The starting design is a 120-residue nanobody (VHH) that sits with all three CDR loops against peptidyl-prolyl cis-trans isomerase C. Every structure and binding effect described here is a computational prediction, not a measurement.

Target sequence: MANKVKASHILVDKHSQAEKIHDQVTKHNFSNLAKNFSTCPSRKKGGNLGEFGRGQMVKEFDKVVFAMEVGEISKPVKTKFGYHIIMRTK

Starting nanobody: EVQLAESGGGLVEPGGSLRLSCAASGRLSDYPGVGWGRQAPGKQRELVATISRDGGTDYVDSVKGRFTISRDNAKNTVYLQMNSLKPEDTAVYYCNASKLSEGAAVQDSWGQGTQVTVSS

The predicted pose of the binder on its target:
Amino acid sequence: MANKVKASHILVDKHSQAEKIHDQVTKHNFSNLAKNFSTCPSRKKGGNLGEFGRGQMVKEFDKVVFAMEVGEISKPVKTKFGYHIIMRTK
Amino acid sequence: EVQLAESGGGLVEPGGSLRLSCAASGRLSDYPGVGWGRQAPGKQRELVATISRDGGTDYVDSVKGRFTISRDNAKNTVYLQMNSLKPEDTAVYYCNASKLSEGAAVQDSWGQGTQVTVSS
Repeated sequence: MANKVKASHILVDKHSQAEKIHDQVTKHNFSNLAKNFSTCPSRKKGGNLGEFGRGQMVKEFDKVVFAMEVGEISKPVKTKFGYHIIMRTK
Repeated sequence: EVQLAESGGGLVEPGGSLRLSCAASGRLSDYPGVGWGRQAPGKQRELVATISRDGGTDYVDSVKGRFTISRDNAKNTVYLQMNSLKPEDTAVYYCNASKLSEGAAVQDSWGQGTQVTVSS
């Protein structure tokens, strides 16, 4: 069982904004949407977070990403930082 | 780096109320995550209430319905209204401001804490 994943995310402040992004996001346009809309510094790398293990991200993010399939894009995930759209890439 | 100063703690009877305040030396708007944590004797510190930049709140189950977090942007201040206090709420309460690094690692700032004691 892999203890590490690779993922990207788009972080926005409002739920309605996250819903609109989720409605249009694909694996192809994810990076561009992150660069255009994300409030996280990872936007500079298209939302790419690299590889990480359990417990390295906030709890709500961690719970979702480790339950995702490779290639899956999540529904909006609420954390204290706002709303995340997560794509697991490995 | 923001510096945080808590006030409003004290001794209160069960069922009572207290209002905690947290004054920030910097702009809280630079920190999308703001909240209150507490540390009871012999336990690890836990976040109990958070408020995001857009005003969305979240609470742990043990305080939901009893505690209310709010912020006053004009005063650069965060509040925790604590009602219906129980002995198990006894702890040092800490203000927290959080942001994410480029790799989405959490970068926390914590205050020095204010003691809340609930005893009959």

Residues are numbered sequentially along each chain, not by an antibody scheme. The nanobody's P32 in CDR1 and S98, L100 and V106 in CDR3 gather around target F81. Along CDR3, S98 also hydrogen-bonds to target K80, L100 reaches target C40, E102 rests on target P41, and A104 lies against target L49 and M57. In CDR2, T50 leans on target K80 and R53 forms a salt bridge with target D13. All mutations are in the nanobody, each round building on the best design so far.

Round 1 makes S52D and E102I, and the variant ranks far below the start. Originally S52 only grazes target K80 while E102 lies on target P41; the variant has no reliable placement. Isoleucine removes a negative charge near target K44 and K45, a plausible cost, though the new aspartate in CDR2 could also be responsible.

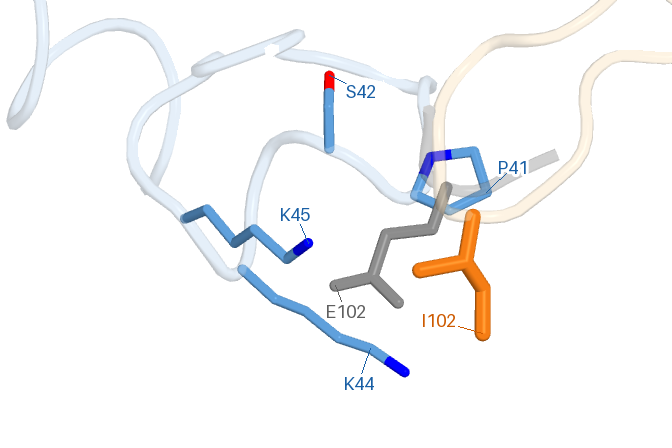
E102I is shown near target P41, S42, K44 and K45, with the old side chain gray, the new one orange and target residues blue. The close-ups each come from a single predicted structure, whose polar contacts are dashed; a bond that most other predictions lack is treated as absent in the text.

Round 2 tries S101I alone and scores far below the start. This CDR3 serine makes only glancing contact with target C40 and P41, yet with isoleucine the complex can no longer be modelled with confidence. Lost contacts explain little here. A greasy, beta-branched side chain may disturb the shape of the loop.

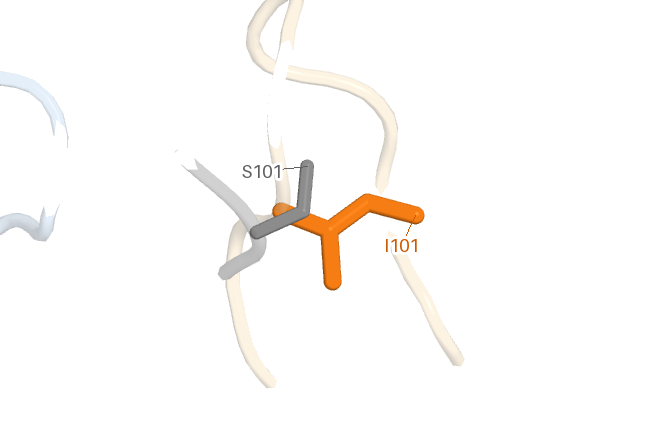
S101I is shown with no target residue close enough to draw.

Round 3 pairs S52H with L100I and ranks lower than the start. L100 had spanned target C40 and F81, with S52 at the fringe of target K80, and where the variant sits is uncertain. Isoleucine branches closer to the backbone than leucine and may fit less well, or the bulkier histidine may crowd CDR2.

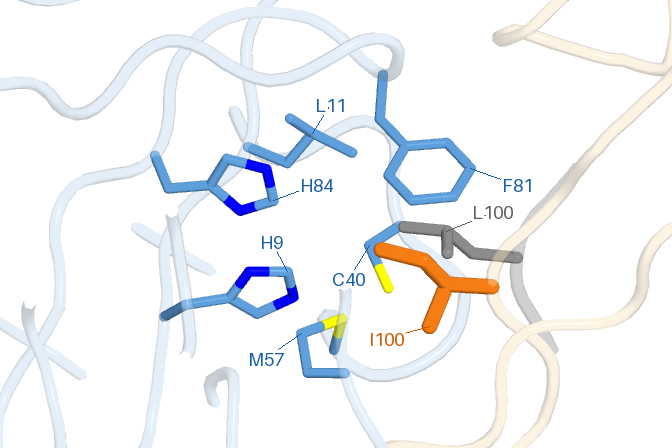
L100I appears among target H9, L11, C40, M57, F81 and H84.

In round 4, S98T and D108L score far below the start. Both original residues face target K80, S98 with a hydrogen bond and D108 with a faint contact, and no dependable pose emerges once they change. Leucine removes an acid near that lysine, while threonine adds a methyl group beside target F81. Either could matter.

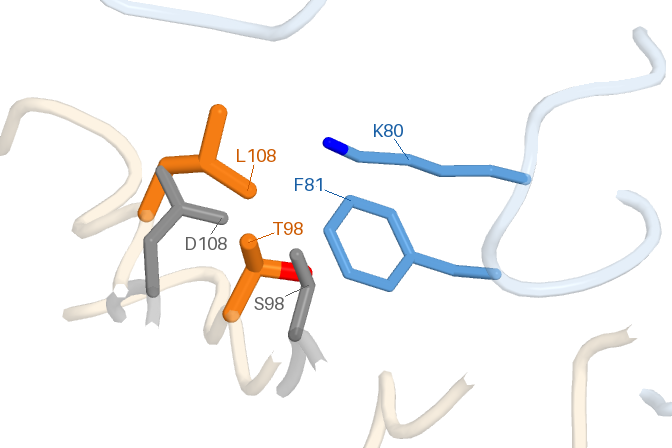
S98T and D108L are drawn beside target K80 and F81.

Round 5 combines P32Y and E102D, ranking far lower than the start. P32 had rested on target F81 and E102 on target P41, but the new contacts cannot be read reliably. Tyrosine replaces a compact, backbone-stiffening residue with a large ring, and aspartate keeps the charge but shortens the reach. Their effects cannot be separated.

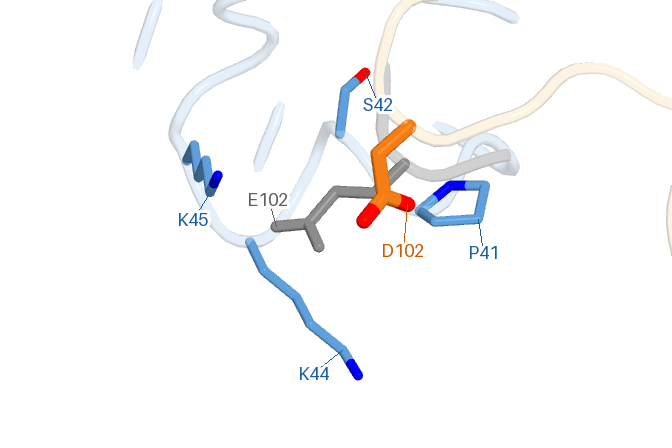
E102D is shown with target P41, S42, K44 and K45.

Round 6 introduces S98A and S101N, which together score above the start. A98 stays against target F81 while giving up the hydrogen bond to target K80, so that bond appears dispensable. N101 skims target C40 and P41 just as serine did, suggesting that a small polar residue suits this spot better than isoleucine. The contacts do not explain the gain. Both mutations are carried forward.

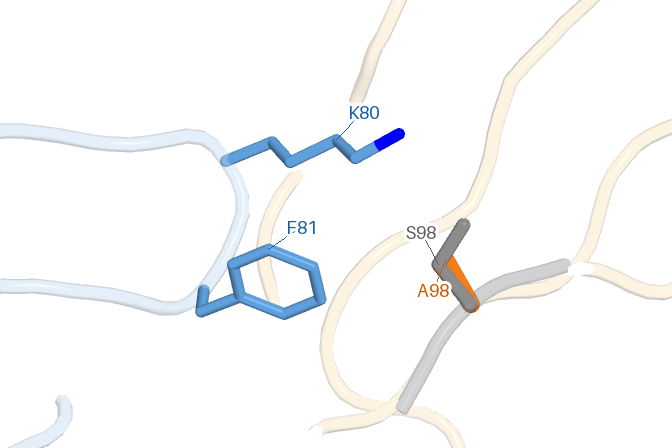
S98A sits next to target K80 and F81.

With R53K and A104R, round 7 ranks far below the round 6 design. R53 had paired with target D13 and A104 had touched target L49 and M57; the variant finds no convincing position. Lysine keeps the charge but lacks arginine's forked hydrogen-bonding group, and R104 brings a long, charged side chain to a hydrophobic patch. Both are plausible liabilities.

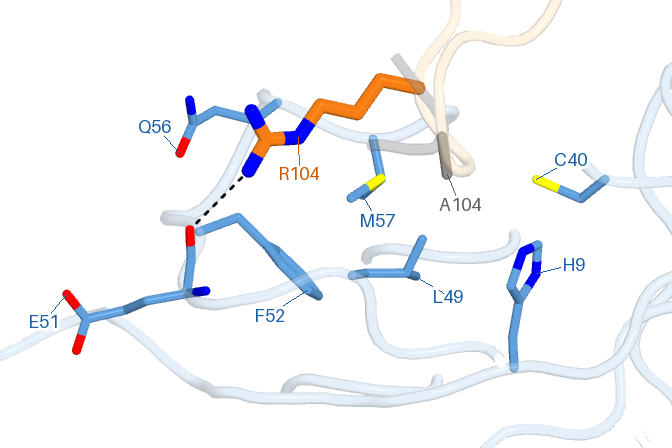
A104R is drawn with target residues including L49, E51, Q56 and M57.

Round 8 makes the single mutation L100Y and scores far below the best design so far. Leucine's fit against target C40 and F81 gives way to an uncertain pose. The likely reading is that this space suits a flexible aliphatic side chain and cannot accommodate a longer, rigid ring tipped with a hydroxyl.

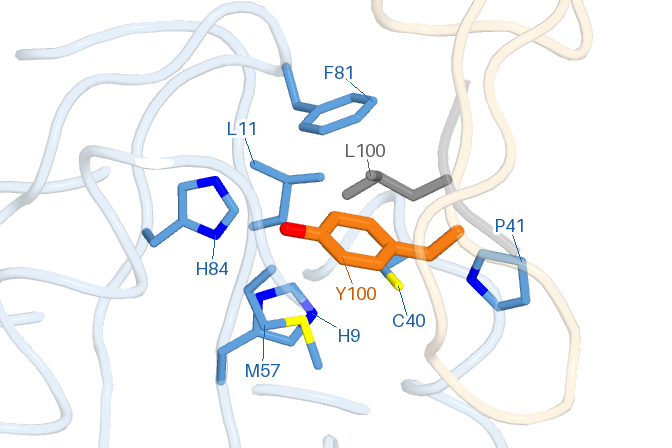
L100Y is shown among target residues including C40, M57, F81 and H84.

Round 9 changes CDR1 with P32D and G33L, and the result ranks far lower than the best design so far. P32 had lain on target F81, with G33 just brushing target K80 and F81. No trustworthy placement remains. Aspartate is a poor partner for a phenyl ring's face, and leucine may need more room than glycine leaves.

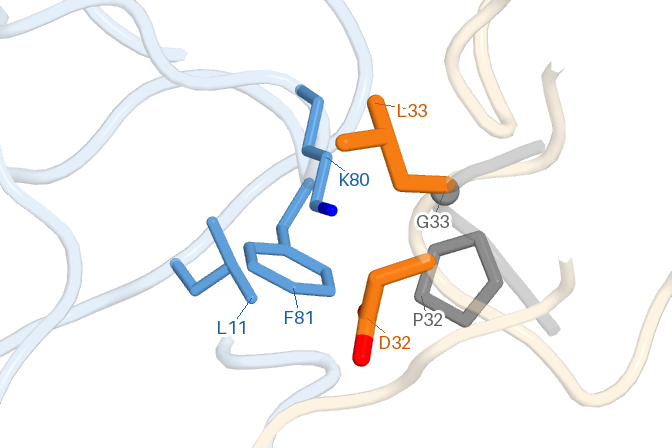
G33L and P32D are laid onto the earlier design's pose beside target L11, K80 and F81.

In round 10, T50I scores below the best design so far. Threonine and isoleucine both press against target K80, so the contacts offer no clear cause. The mutation exchanges a hydroxyl for a larger hydrocarbon group, which may be less welcome next to a charged lysine.

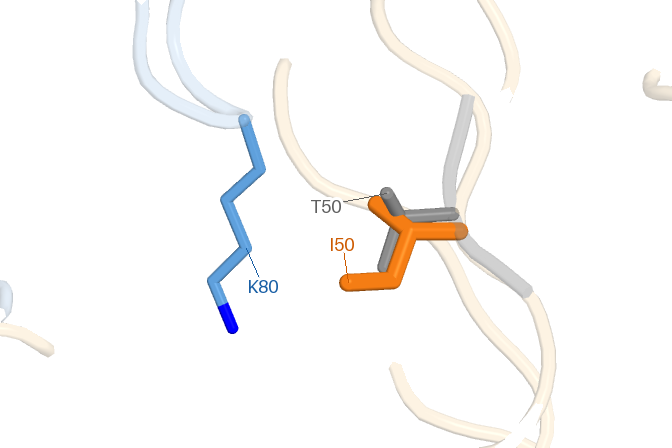
T50I is shown beside target K80.

Round 11 brings L100I and E102D together and ranks far below the best design so far. I100 keeps target C40 and F81 and adds target M57. D102 still touches target P41 but lacks the salt bridge to target K44 that E102 makes in the round 6 design. The shorter acid probably cannot reach, although neither mutation is tested alone.

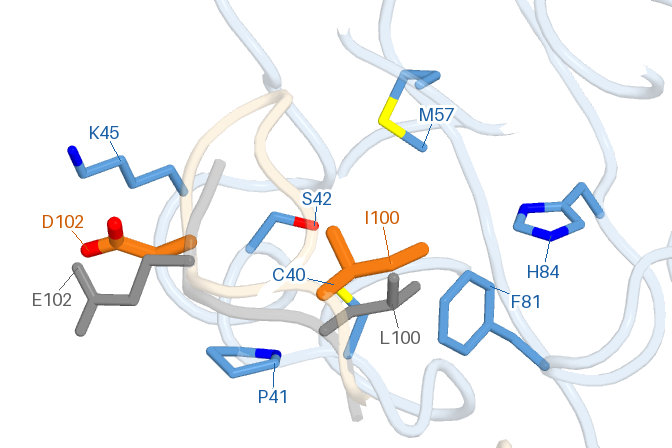
L100I and E102D appear with target residues including C40, P41, M57 and F81.

Round 12 makes G103Y and A105R in CDR3 and ranks higher than the best design so far. Where A105 hardly met target Q56, R105 lies along target Q56 and M57, while neighbouring A104 loses its contact with that methionine. Y103 remains peripheral, adding a light touch on target K45 to glycine's on target L49 and M57. Arginine's long chain may supply useful packing, but the credit belongs to the pair, and both are kept.

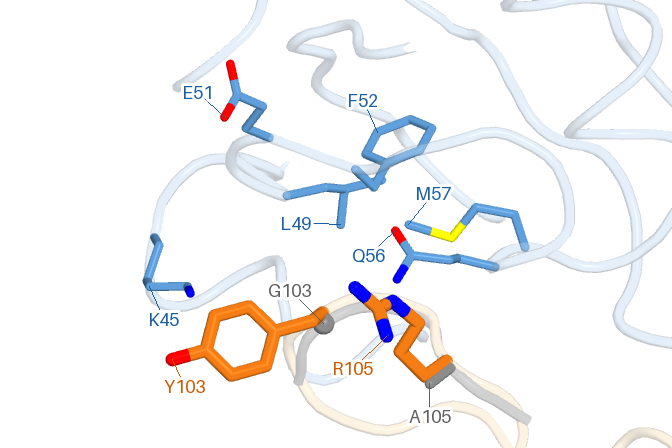
A105R and G103Y are drawn with target residues including K45, L49, Q56 and M57.

Round 13 tries S52L with the reversion A98S and scores below the round 12 design. S52 had only skirted target K78 and K80; L52 settles against the latter, and the nanobody's T50 loses its contact there. S98 touches target F81 without regaining its old hydrogen bond. Leucine may suit these lysines poorly, or the restored hydroxyl may be a burden without a partner.

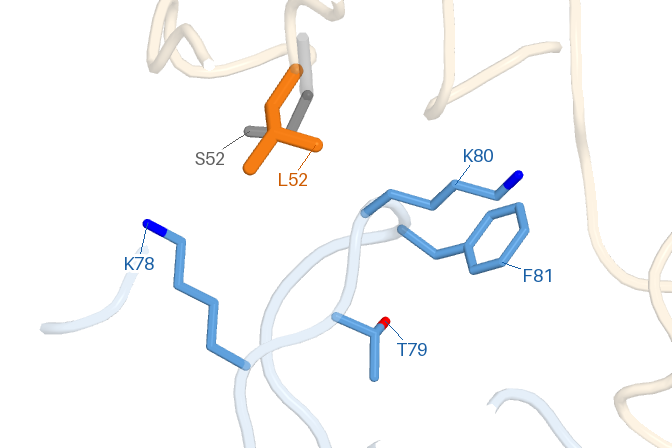
S52L is shown by target K78, T79, K80 and F81.

In round 14, K99W and A104F rank far below the best design so far. A104 had touched just target L49, whereas F104 also reaches target H9, C40, M57, V58, F61, F81 and H84. K99 had grazed target F81, and W99 holds no consistent contact. A broader footprint is no guarantee of improvement: the phenyl ring may strain CDR3, or the tryptophan may cancel any benefit.

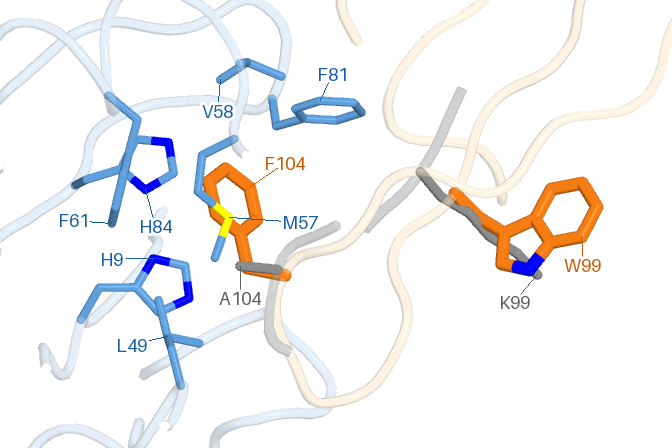
A104F and K99W appear with target residues including H9, L49, M57, F61 and F81.

Round 15 makes G56S in CDR2, which scores above the best design so far. Glycine had no lasting contact, while serine hydrogen-bonds to target K78. Elsewhere, the nanobody's S52 gains a hydrogen bond to the backbone of target K80, and A104 recovers target M57. The gain belongs to this one mutation, probably because the added hydroxyl helps seat CDR2, and it is carried forward.

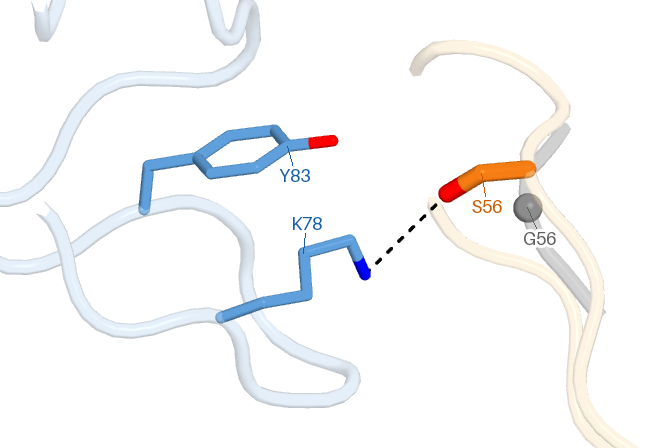
G56S is shown near target K78 and Y83.

Round 16 combines G33A and V106A and ranks higher than the round 15 design. A33 rests on target K80 and F81, which glycine scarcely reached, and the smaller A106 keeps valine's contact with target F81. Meanwhile T50 leaves target K80 and A104 leaves target M57. Adding bulk in CDR1 while trimming CDR3 may improve the fit around the phenyl ring, though neither effect is isolated. Both mutations stay.

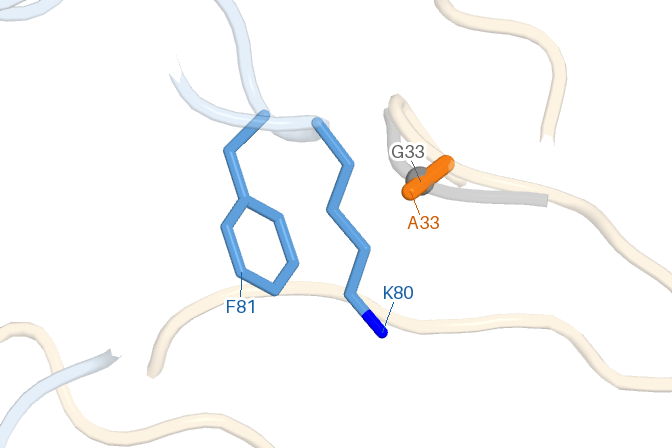
G33A is drawn beside target K80 and F81.

The round 16 design is the best overall. It carries G33A, G56S, S98A, S101N, G103Y, A105R and V106A, ranks far above the start, and has a confidently predicted interface.

Final nanobody: EVQLAESGGGLVEPGGSLRLSCAASGRLSDYPAVGWGRQAPGKQRELVATISRDGSTDYVDSVKGRFTISRDNAKNTVYLQMNSLKPEDTAVYYCNAAKLNEYARAQDSWGQGTQVTVSS

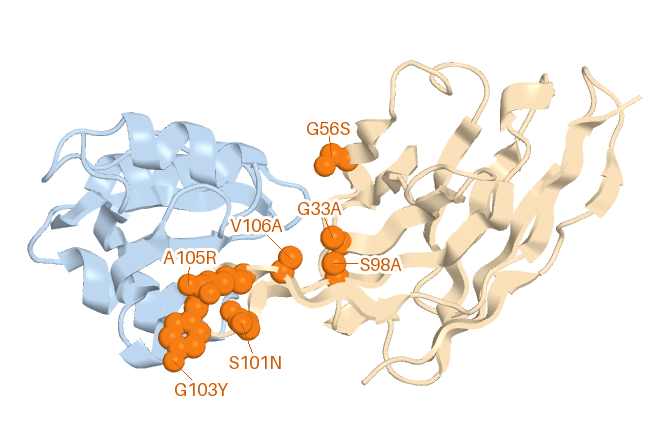
The whole final complex shows the target in pale blue, the nanobody in pale orange and the side chains that differ from the start as orange spheres.

Against this target, the predictions favor compact nonpolar side chains around target F81, supplied by the nanobody's P32, A33, A98 and A106, with L100 extending to target C40. Further along CDR3, they favor a small A104 on target L49 and a long R105 across target Q56 and M57, the latter introduced together with a peripheral Y103.

Around that core, the predictions favor polar partners with enough reach. In CDR2, S52 and S56 hydrogen-bond to target K78, S52 also to the backbone of target K80, and D54 to target Y83. R53 pairs with target D13 and D108 with target K80, while E102 rests on target P41.

The single mutations argue against tyrosine at nanobody position 100 and isoleucine at 50 or 101, where small polar residues fare better. With less certainty, because they come from paired mutations, the predictions also discourage bulky residues at 33, 52 and 104, isoleucine at 100, replacing P32, and shortening or neutralizing E102.